# Mutating a minibinder against ribosome maturation factor RimM

The target was RimM from Chloroflexota: MGSSDSSRRKSDARQPPEYLAVGRIVRPHGLRGVMVVYPFSDLVQNLVPSNTVYIGSKRIPVVIRNFQPHKARFLLTIEGCEDYDAAEHWRGEIVHIRFDEAGPLTADVYYHWQILDLHVITSEGEPLGKVVQIIETGANDVYIVQDQNGAELLLPAIEAVILEVDLELSRMVVNLLPGLRPDSPR

The starting design was a 90-residue minibinder: MTLEEAMKRYEELAESGEEPLSPEEIEEAAKEIAELFRKATEEEKERAIDAFIEEYLEENIMDKREIRNIIKKYGERGFLTLFLPVIARR

Backbone model:
Amino acid sequence: MGSSDSSRRKSDARQPPEYLAVGRIVRPHGLRGVMVVYPFSDLVQNLVPSNTVYIGSKRIPVVIRNFQPHKARFLLTIEGCEDYDAAEHWRGEIVHIRFDEAGPLTADVYYHWQILDLHVITSEGEPLGKVVQIIETGANDVYIVQDQNGAELLLPAIEAVILEVDLELSRMVVNLLPGLRPDSPR
Amino acid sequence: MTLEEAMKRYEELAESGEEPLSPEEIEEAAKEIAELFRKATEEEKERAIDAFIEEYLEENIMDKREIRNIIKKYGERGFLTLFLPVIARR
Repeated sequence: MGSSDSSRRKSDARQPPEYLAVGRIVRPHGLRGVMVVYPFSDLVQNLVPSNTVYIGSKRIPVVIRNFQPHKARFLLTIEGCEDYDAAEHWRGEIVHIRFDEAGPLTADVYYHWQILDLHVITSEGEPLGKVVQIIETGANDVYIVQDQNGAELLLPAIEAVILEVDLELSRMVVNLLPGLRPDSPR
Repeated sequence: MTLEEAMKRYEELAESGEEPLSPEEIEEAAKEIAELFRKATEEEKERAIDAFIEEYLEENIMDKREIRNIIKKYGERGFLTLFLPVIARR
């Protein structure tokens, strides 16, 4: 994608994963198997009743019975999960959808896999490294950017910091605000 | 002005306005908070962190221990990274 590799396909630099992580099951809600879900992005449009989602590292397929907003989070009910103990079994697990079932995203909304491994530069062109991890905070996510020496930089995913994401160039342009730049070692 | 006082001022500005703080206002906040954090005593930092945790982060998504671990590992950068989204509100 961006690269003009003559030995190959013009756009084979990155491949989407078969499954996309879309949220985390945080805890049971009530006594009838309902679960609180923290979404990783605006992917709520892909979590609808009767659709199948895939939970955990084993990608266990389950069918959604209901998914709805509730306060600052969402409530999920799946088939076969009908009491507190069943819901507690799922605590901490990651909910996935298949990539080929993902709906379109609005502009400037990105899946985690699209952000991971992007090359990060400042608006002045200074390379900062690659996104190696995303921390979910309950507010805006935090991107951990690691340079070639292993030094880590934290970037909150807010408009004042994230200026541009260019998936064709595999690039993220940022404004490195005062206080976010790592100090030199010792 | 102390670190905690400056944080409260920015939080009030962000909450009271009809529009979110501009990128320029966020940059000024980052500069001021970073300088105050560097100058703060450990006691002043602890008060500011405690106030931050008590008032603004969702308990069920990131608990107090996780927040403190980030700040311990990354220091000023960790704190600022967690604080700025609160006043940016997008």

The site comprised RimM strands bearing Val142, Glu152 and Leu154, together with loops around Thr137, Ala160 and Pro178. Binder helices 2, 4 and 5 and the adjoining loops faced this surface. Below, mutations always refer to the binder, as do residues numbered up to 90 unless assigned to RimM; higher numbers are always RimM's.

All structures and binding outcomes here were computed, and none was measured.

## 1. E27Q/A88M

Predicted binding was much weaker than for the starting design. Glu27 in helix 2 had rested against Leu177 and Pro178, and Ala88, near the binder's C terminus, against Ile158. The mutant could not be placed reliably on RimM, so no contacts explained the loss.

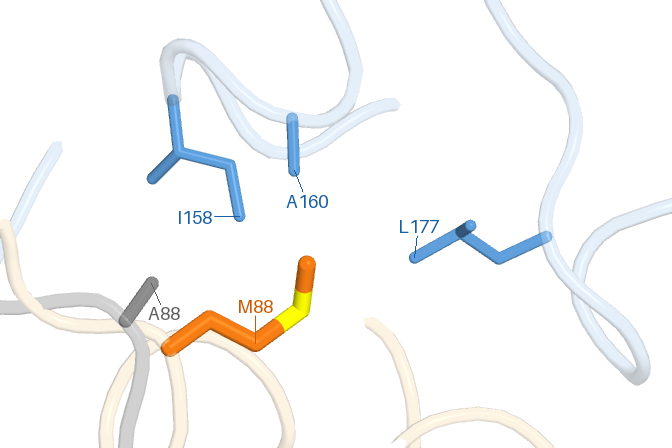
A88M near RimM Ile158, Ala160 and Leu177, with the old side chain gray, the new one orange and target residues blue. Throughout, dashed lines are the polar contacts of just the one model drawn; only those that persist from model to model count as bonds in the text.

## 2. E59S/R77Q

Predicted binding was stronger, and this mutant became the working design. In helix 5, Arg77 had hydrogen-bonded to the Glu152 backbone and touched Leu180 and Pro182. Gln77 bonded to the Leu154 backbone instead and lay against Leu153, Leu154 and Leu180. A shorter, neutral amide may suit exposed backbone amid leucines. However, loop residue Ser59 also gained a contact, with RimM Tyr38, so either mutation could have contributed.

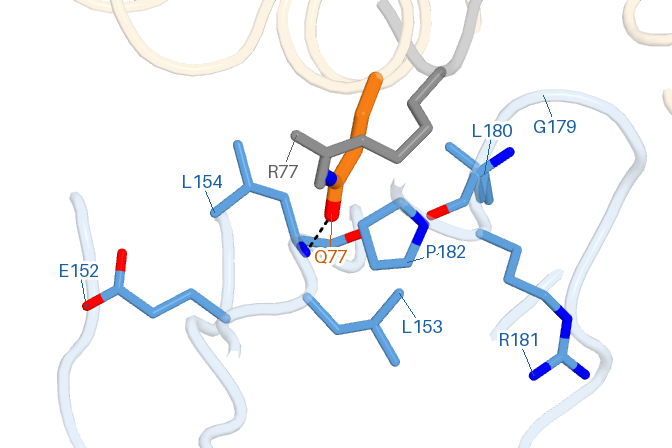
R77Q beside RimM Glu152, Leu153, Leu154 and Leu180.

## 3. A30M/S59F

This pair weakened predicted binding. Phe59 met RimM Tyr38 just as serine had. In helix 2, Met30 kept alanine's contact with Pro178 but lost Leu177, while Pro23 and Ile26 left Ala160. The larger side chain may have pushed the helix away.

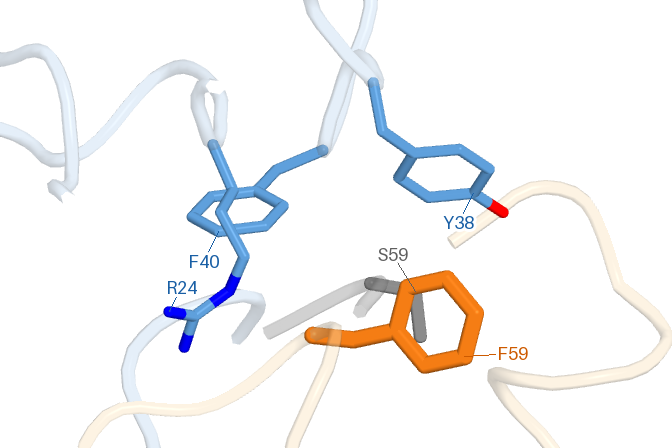
S59F with RimM Arg24, Tyr38 and Phe40.

## 4. Y56M/Y74I

Predicted binding fell sharply. Tyr74 in helix 4 had hydrogen-bonded to Glu152 and leaned on Leu154. Isoleucine, lacking a hydroxyl, kept only Leu154, and the binder shifted, bringing Glu76 near the like-charged Asp183. Loop residue Tyr56 had only grazed Thr137 before methionine lost that contact, making position 74 the likelier cause.

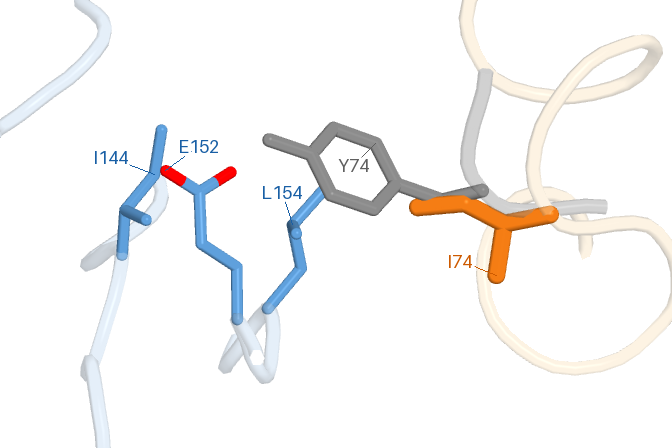
Y74I facing RimM Ile144, Glu152 and Leu154.

## 5. N60S/I61L

Predicted binding was essentially unchanged, and the working design stayed. In the loop, Ser60 kept asparagine's backbone hydrogen bond to RimM Arg24 but not its contact with Thr137. Leu61 reproduced isoleucine's contacts, including a backbone bond with Thr137, as befits a similar hydrophobic side chain.

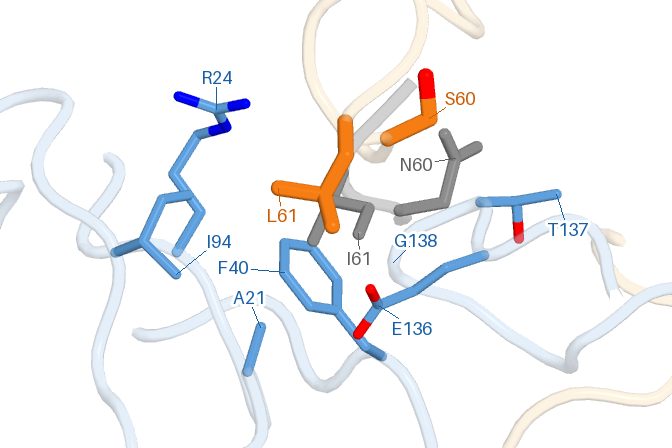
N60S/I61L near RimM Arg24, Phe40, Ile94 and Thr137.

## 6. E27R/A30E

The mutant was predicted to bind far more weakly. Both helix 2 positions had touched Leu177 and Pro178; both now lost Pro178, as did Lys31. Glu30 added a hydrogen bond to the Gly179 backbone, but the new charged side chains apparently fitted this nonpolar loop poorly.

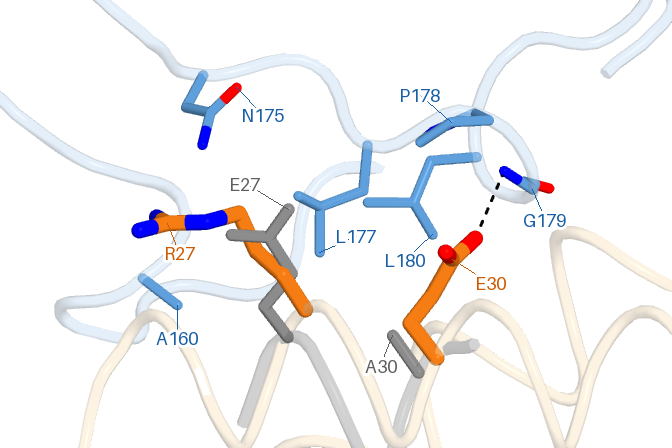
E27R/A30E against RimM Leu177, Pro178 and Gly179.

## 7. Y74H/L80W

Much weaker binding was predicted. His74 still reached Leu154 but lost tyrosine's hydrogen bond to Glu152. In helix 5, Trp80 touched only Gly179, as leucine had, and the binder moved, separating Ala30 from Leu177. Either the shorter ring at 74 or the bulk at 80 could have been responsible.

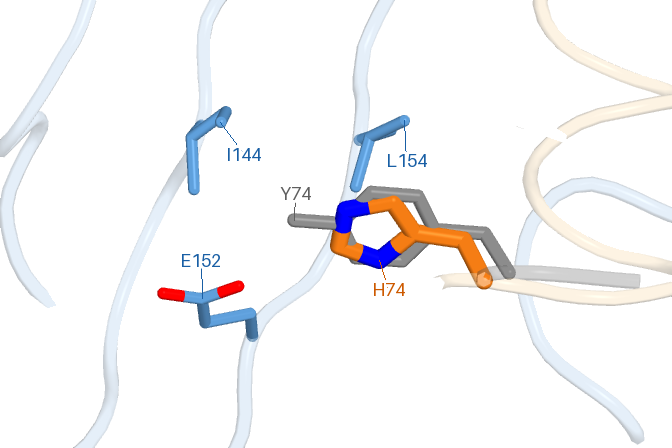
Y74H with RimM Ile144, Glu152 and Leu154.

## 8. N60L/I61D

Predicted binding held about level, so neither mutation was kept. Leu60 still touched Thr137 but lost the bond to RimM Arg24. Asp61 gave up isoleucine's packing, including against RimM Phe40 and Ile94, yet kept the backbone bond with Thr137 as the binder shifted. That packing seemed dispensable.

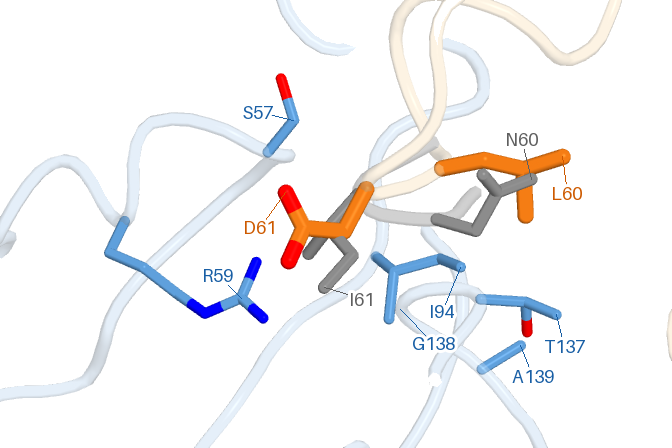
N60L/I61D near RimM Ile94, Thr137 and Gly138, with the old binder overlaid on the new pose.

## 9. E27Q/I70D

Predicted binding dropped steeply. Gln27 preserved glutamate's contacts with Leu177 and Pro178. In helix 4, Ile70 had lain against Ile135, which aspartate scarcely reached, and Gln77 lost its bond to Leu154. A charge facing a hydrophobic side chain was a plausible cause, although E27Q had also appeared in mutant 1 and could not be cleared.

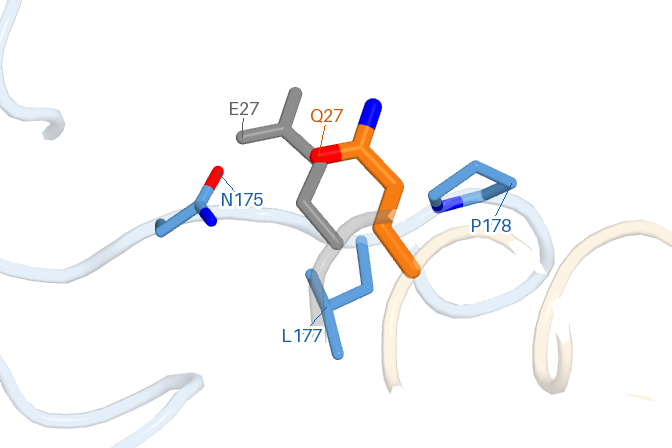
E27Q beside RimM Asn175, Leu177 and Pro178.

## 10. K31G/E58Y

These mutations made little difference to predicted binding and were left behind. Gly31 in helix 2 gave up most of lysine's contact with Pro178. Loop residue Glu58 had touched RimM Val26 and formed a salt bridge with RimM Arg73; tyrosine traded both for a backbone hydrogen bond to RimM Arg24. Neither original side chain appeared essential.

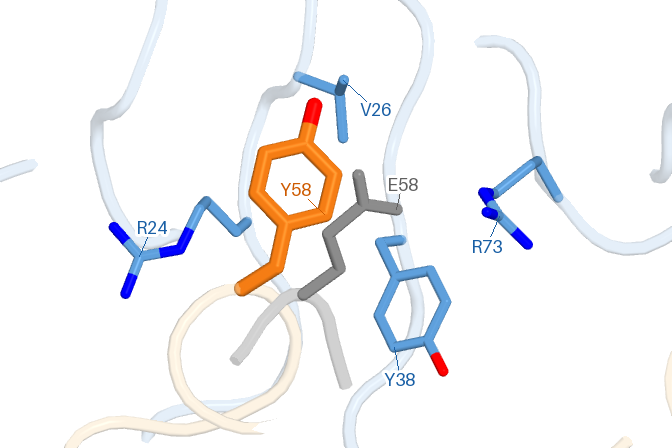
E58Y among RimM Arg24, Val26, Tyr38 and Arg73.

## 11. I61P/Q77E

Predicted binding was comparable to that of the working design, which was retained. Pro61, lacking a backbone NH, lost the bond with Thr137 but touched it and RimM Tyr38. Glu77 left Leu153 and Leu154, stayed on Leu180, met Pro182 and formed a salt bridge with Arg186. That bridge, or a new one between Arg90 and Glu159, may have offset the lost hydrogen bonds.

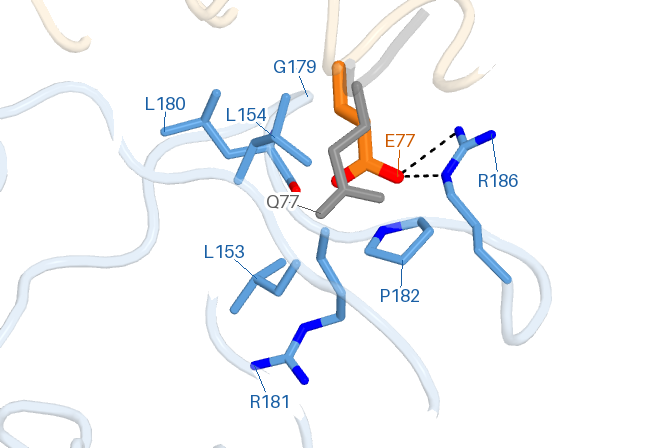
Q77E with RimM Leu154, Leu180, Pro182 and Arg186.

## 12. I61V/L80K

Predicted binding was far weaker. Val61 exchanged its backbone bond with Thr137 for one to RimM Arg24. Lys80 added contact with Leu180 and a hydrogen bond to the Gly179 backbone, but the binder shifted, and helix 2 lost contacts with Ala160 and Leu177. Since position 61 had accepted harsher substitutions, the charge at 80 was the stronger suspect.

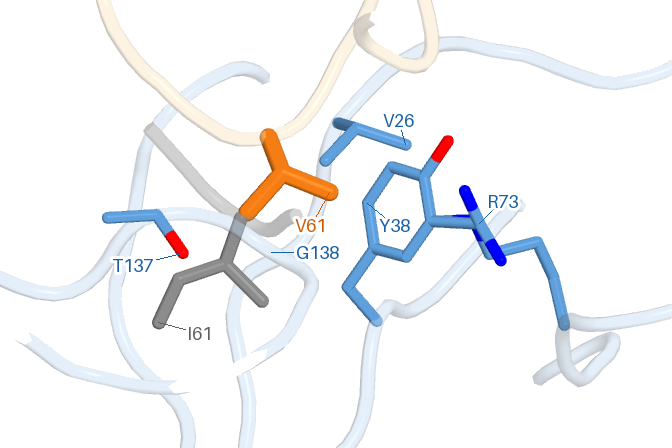
I61V near RimM Val26, Tyr38, Thr137 and Gly138, with the old binder overlaid on the new pose.

## 13. Q77I/R90Y

The prediction was for weaker binding. Ile77 touched Leu180 and Pro182 but lost Leu153 and Leu154, and its side chain could form neither glutamine's hydrogen bond nor glutamate's salt bridge. This suggested a need for polarity, though the terminal residue changed too: Arg90 had brushed RimM Ser41 and Asp42, whereas Tyr90 made a backbone bond to Asn140.

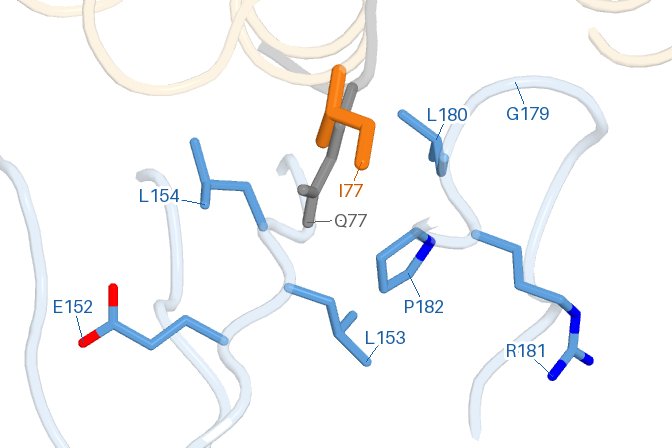
Q77I beside RimM Leu153, Leu154, Leu180 and Pro182.

## 14. E58M/Y74V

Predicted binding weakened greatly. Met58 lost the salt bridge with RimM Arg73 and only skimmed Gly92. Val74 reached neither Glu152 nor Leu154, and Ile70 parted from Ile135. Mutant 10 had lost the same bridge without evident cost, so suspicion again fell on removing Tyr74.

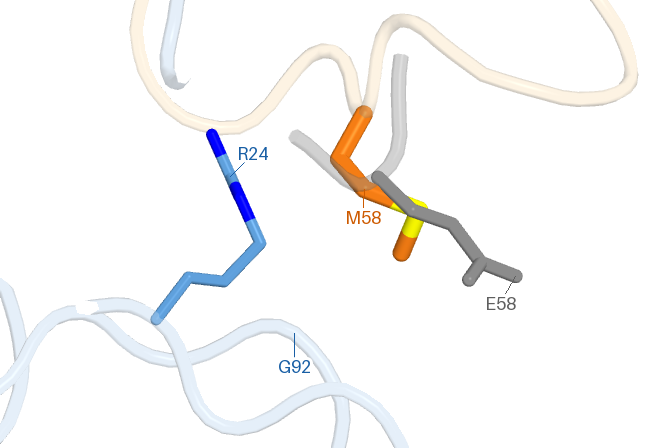
E58M near RimM Arg24 and Gly92, with the old binder overlaid on the new pose.

## 15. K31H/L57M

Predicted binding hardly moved, and the working design stood. His31 took over lysine's contact with Pro178, while loop residue Met57 lost leucine's backbone hydrogen bond to RimM Arg24. Like mutant 8, this suggested that bonding to that arginine mattered little.

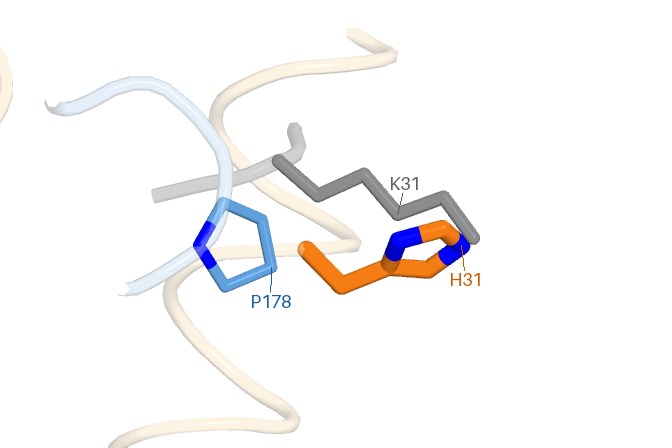
K31H next to RimM Pro178.

## 16. P23N/P85A

Predicted binding became stronger, making this the new working design. Asn23 in helix 2 touched Ala160 as proline had. In helix 5, Pro85 had contacted Asn140, Pro156 and Ile158; Ala85 kept only Asn140 but now hydrogen-bonded to it through the backbone. Replacing proline frees a backbone NH and may have let the helix settle, as Leu80 gained Leu180 and Thr81 gained Leu155. Neither mutation was tested alone.

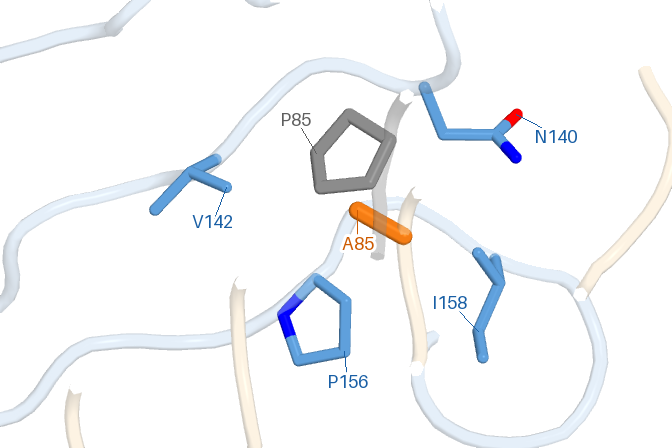
P85A with RimM Asn140, Val142, Pro156 and Ile158.

## 17. I61L/L80V

Predicted binding matched the new working design closely, and the pair was not adopted. Leu61 sat more firmly against Glu136, Thr137 and Gly138 than isoleucine had, although Ile70 lost Ile135. Val80 preserved leucine's contacts with Gly179 and Leu180, suggesting that a smaller aliphatic side chain sufficed there.

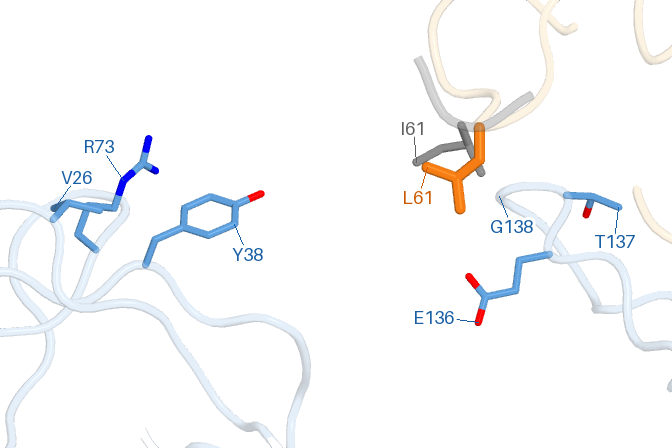
I61L near RimM Glu136, Thr137 and Gly138.

## The final design and what RimM wants

The best design carried P23N/E59S/R77Q/P85A. Its modelled interface was confident, and its predicted binding was far stronger than at the start.

Its sequence was: MTLEEAMKRYEELAESGEEPLSNEEIEEAAKEIAELFRKATEEEKERAIDAFIEEYLESNIMDKREIRNIIKKYGEQGFLTLFLAVIARR

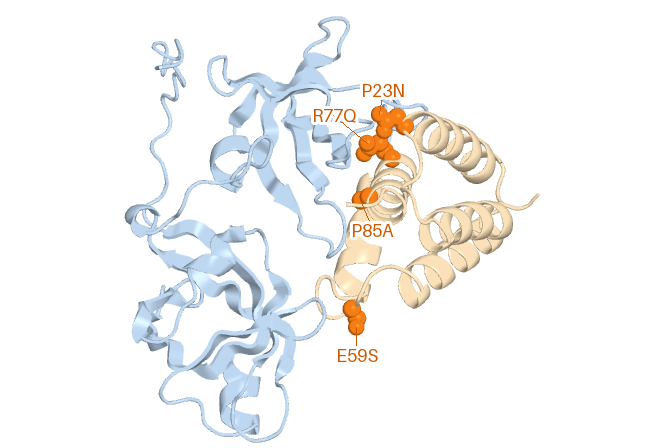
The final complex, with RimM pale blue, the binder pale orange and side chains that differ from the start as orange spheres.

Because mutations came in pairs, preferences at single positions remained inferences. The predictions favored a core built on binder helices 4 and 5. Tyr74 linked Glu152 and Leu154, and every mutant replacing it fared much worse. Position 77 suited glutamine, which bonded to the backbones of Leu154 and Leu180, or alternatively glutamate. Position 80 suited leucine or valine, and alanine at 85 allowed backbone bonding to Asn140. Thr81, never varied, sat against Val142 and Leu154 through Pro156.

Around this core, the predictions favored hydrophobic Ile70 facing Ile135, and small Ala30 with Glu27 beside the Leu177 loop. Position 31 and loop positions 57, 58, 60 and 61 tolerated changes without gaining from them. The substitutions to avoid, on this evidence, were replacement of Tyr74 or Glu27, larger residues at 30, a charge at 70, a purely hydrophobic residue at 77, and bulk or charge at 80.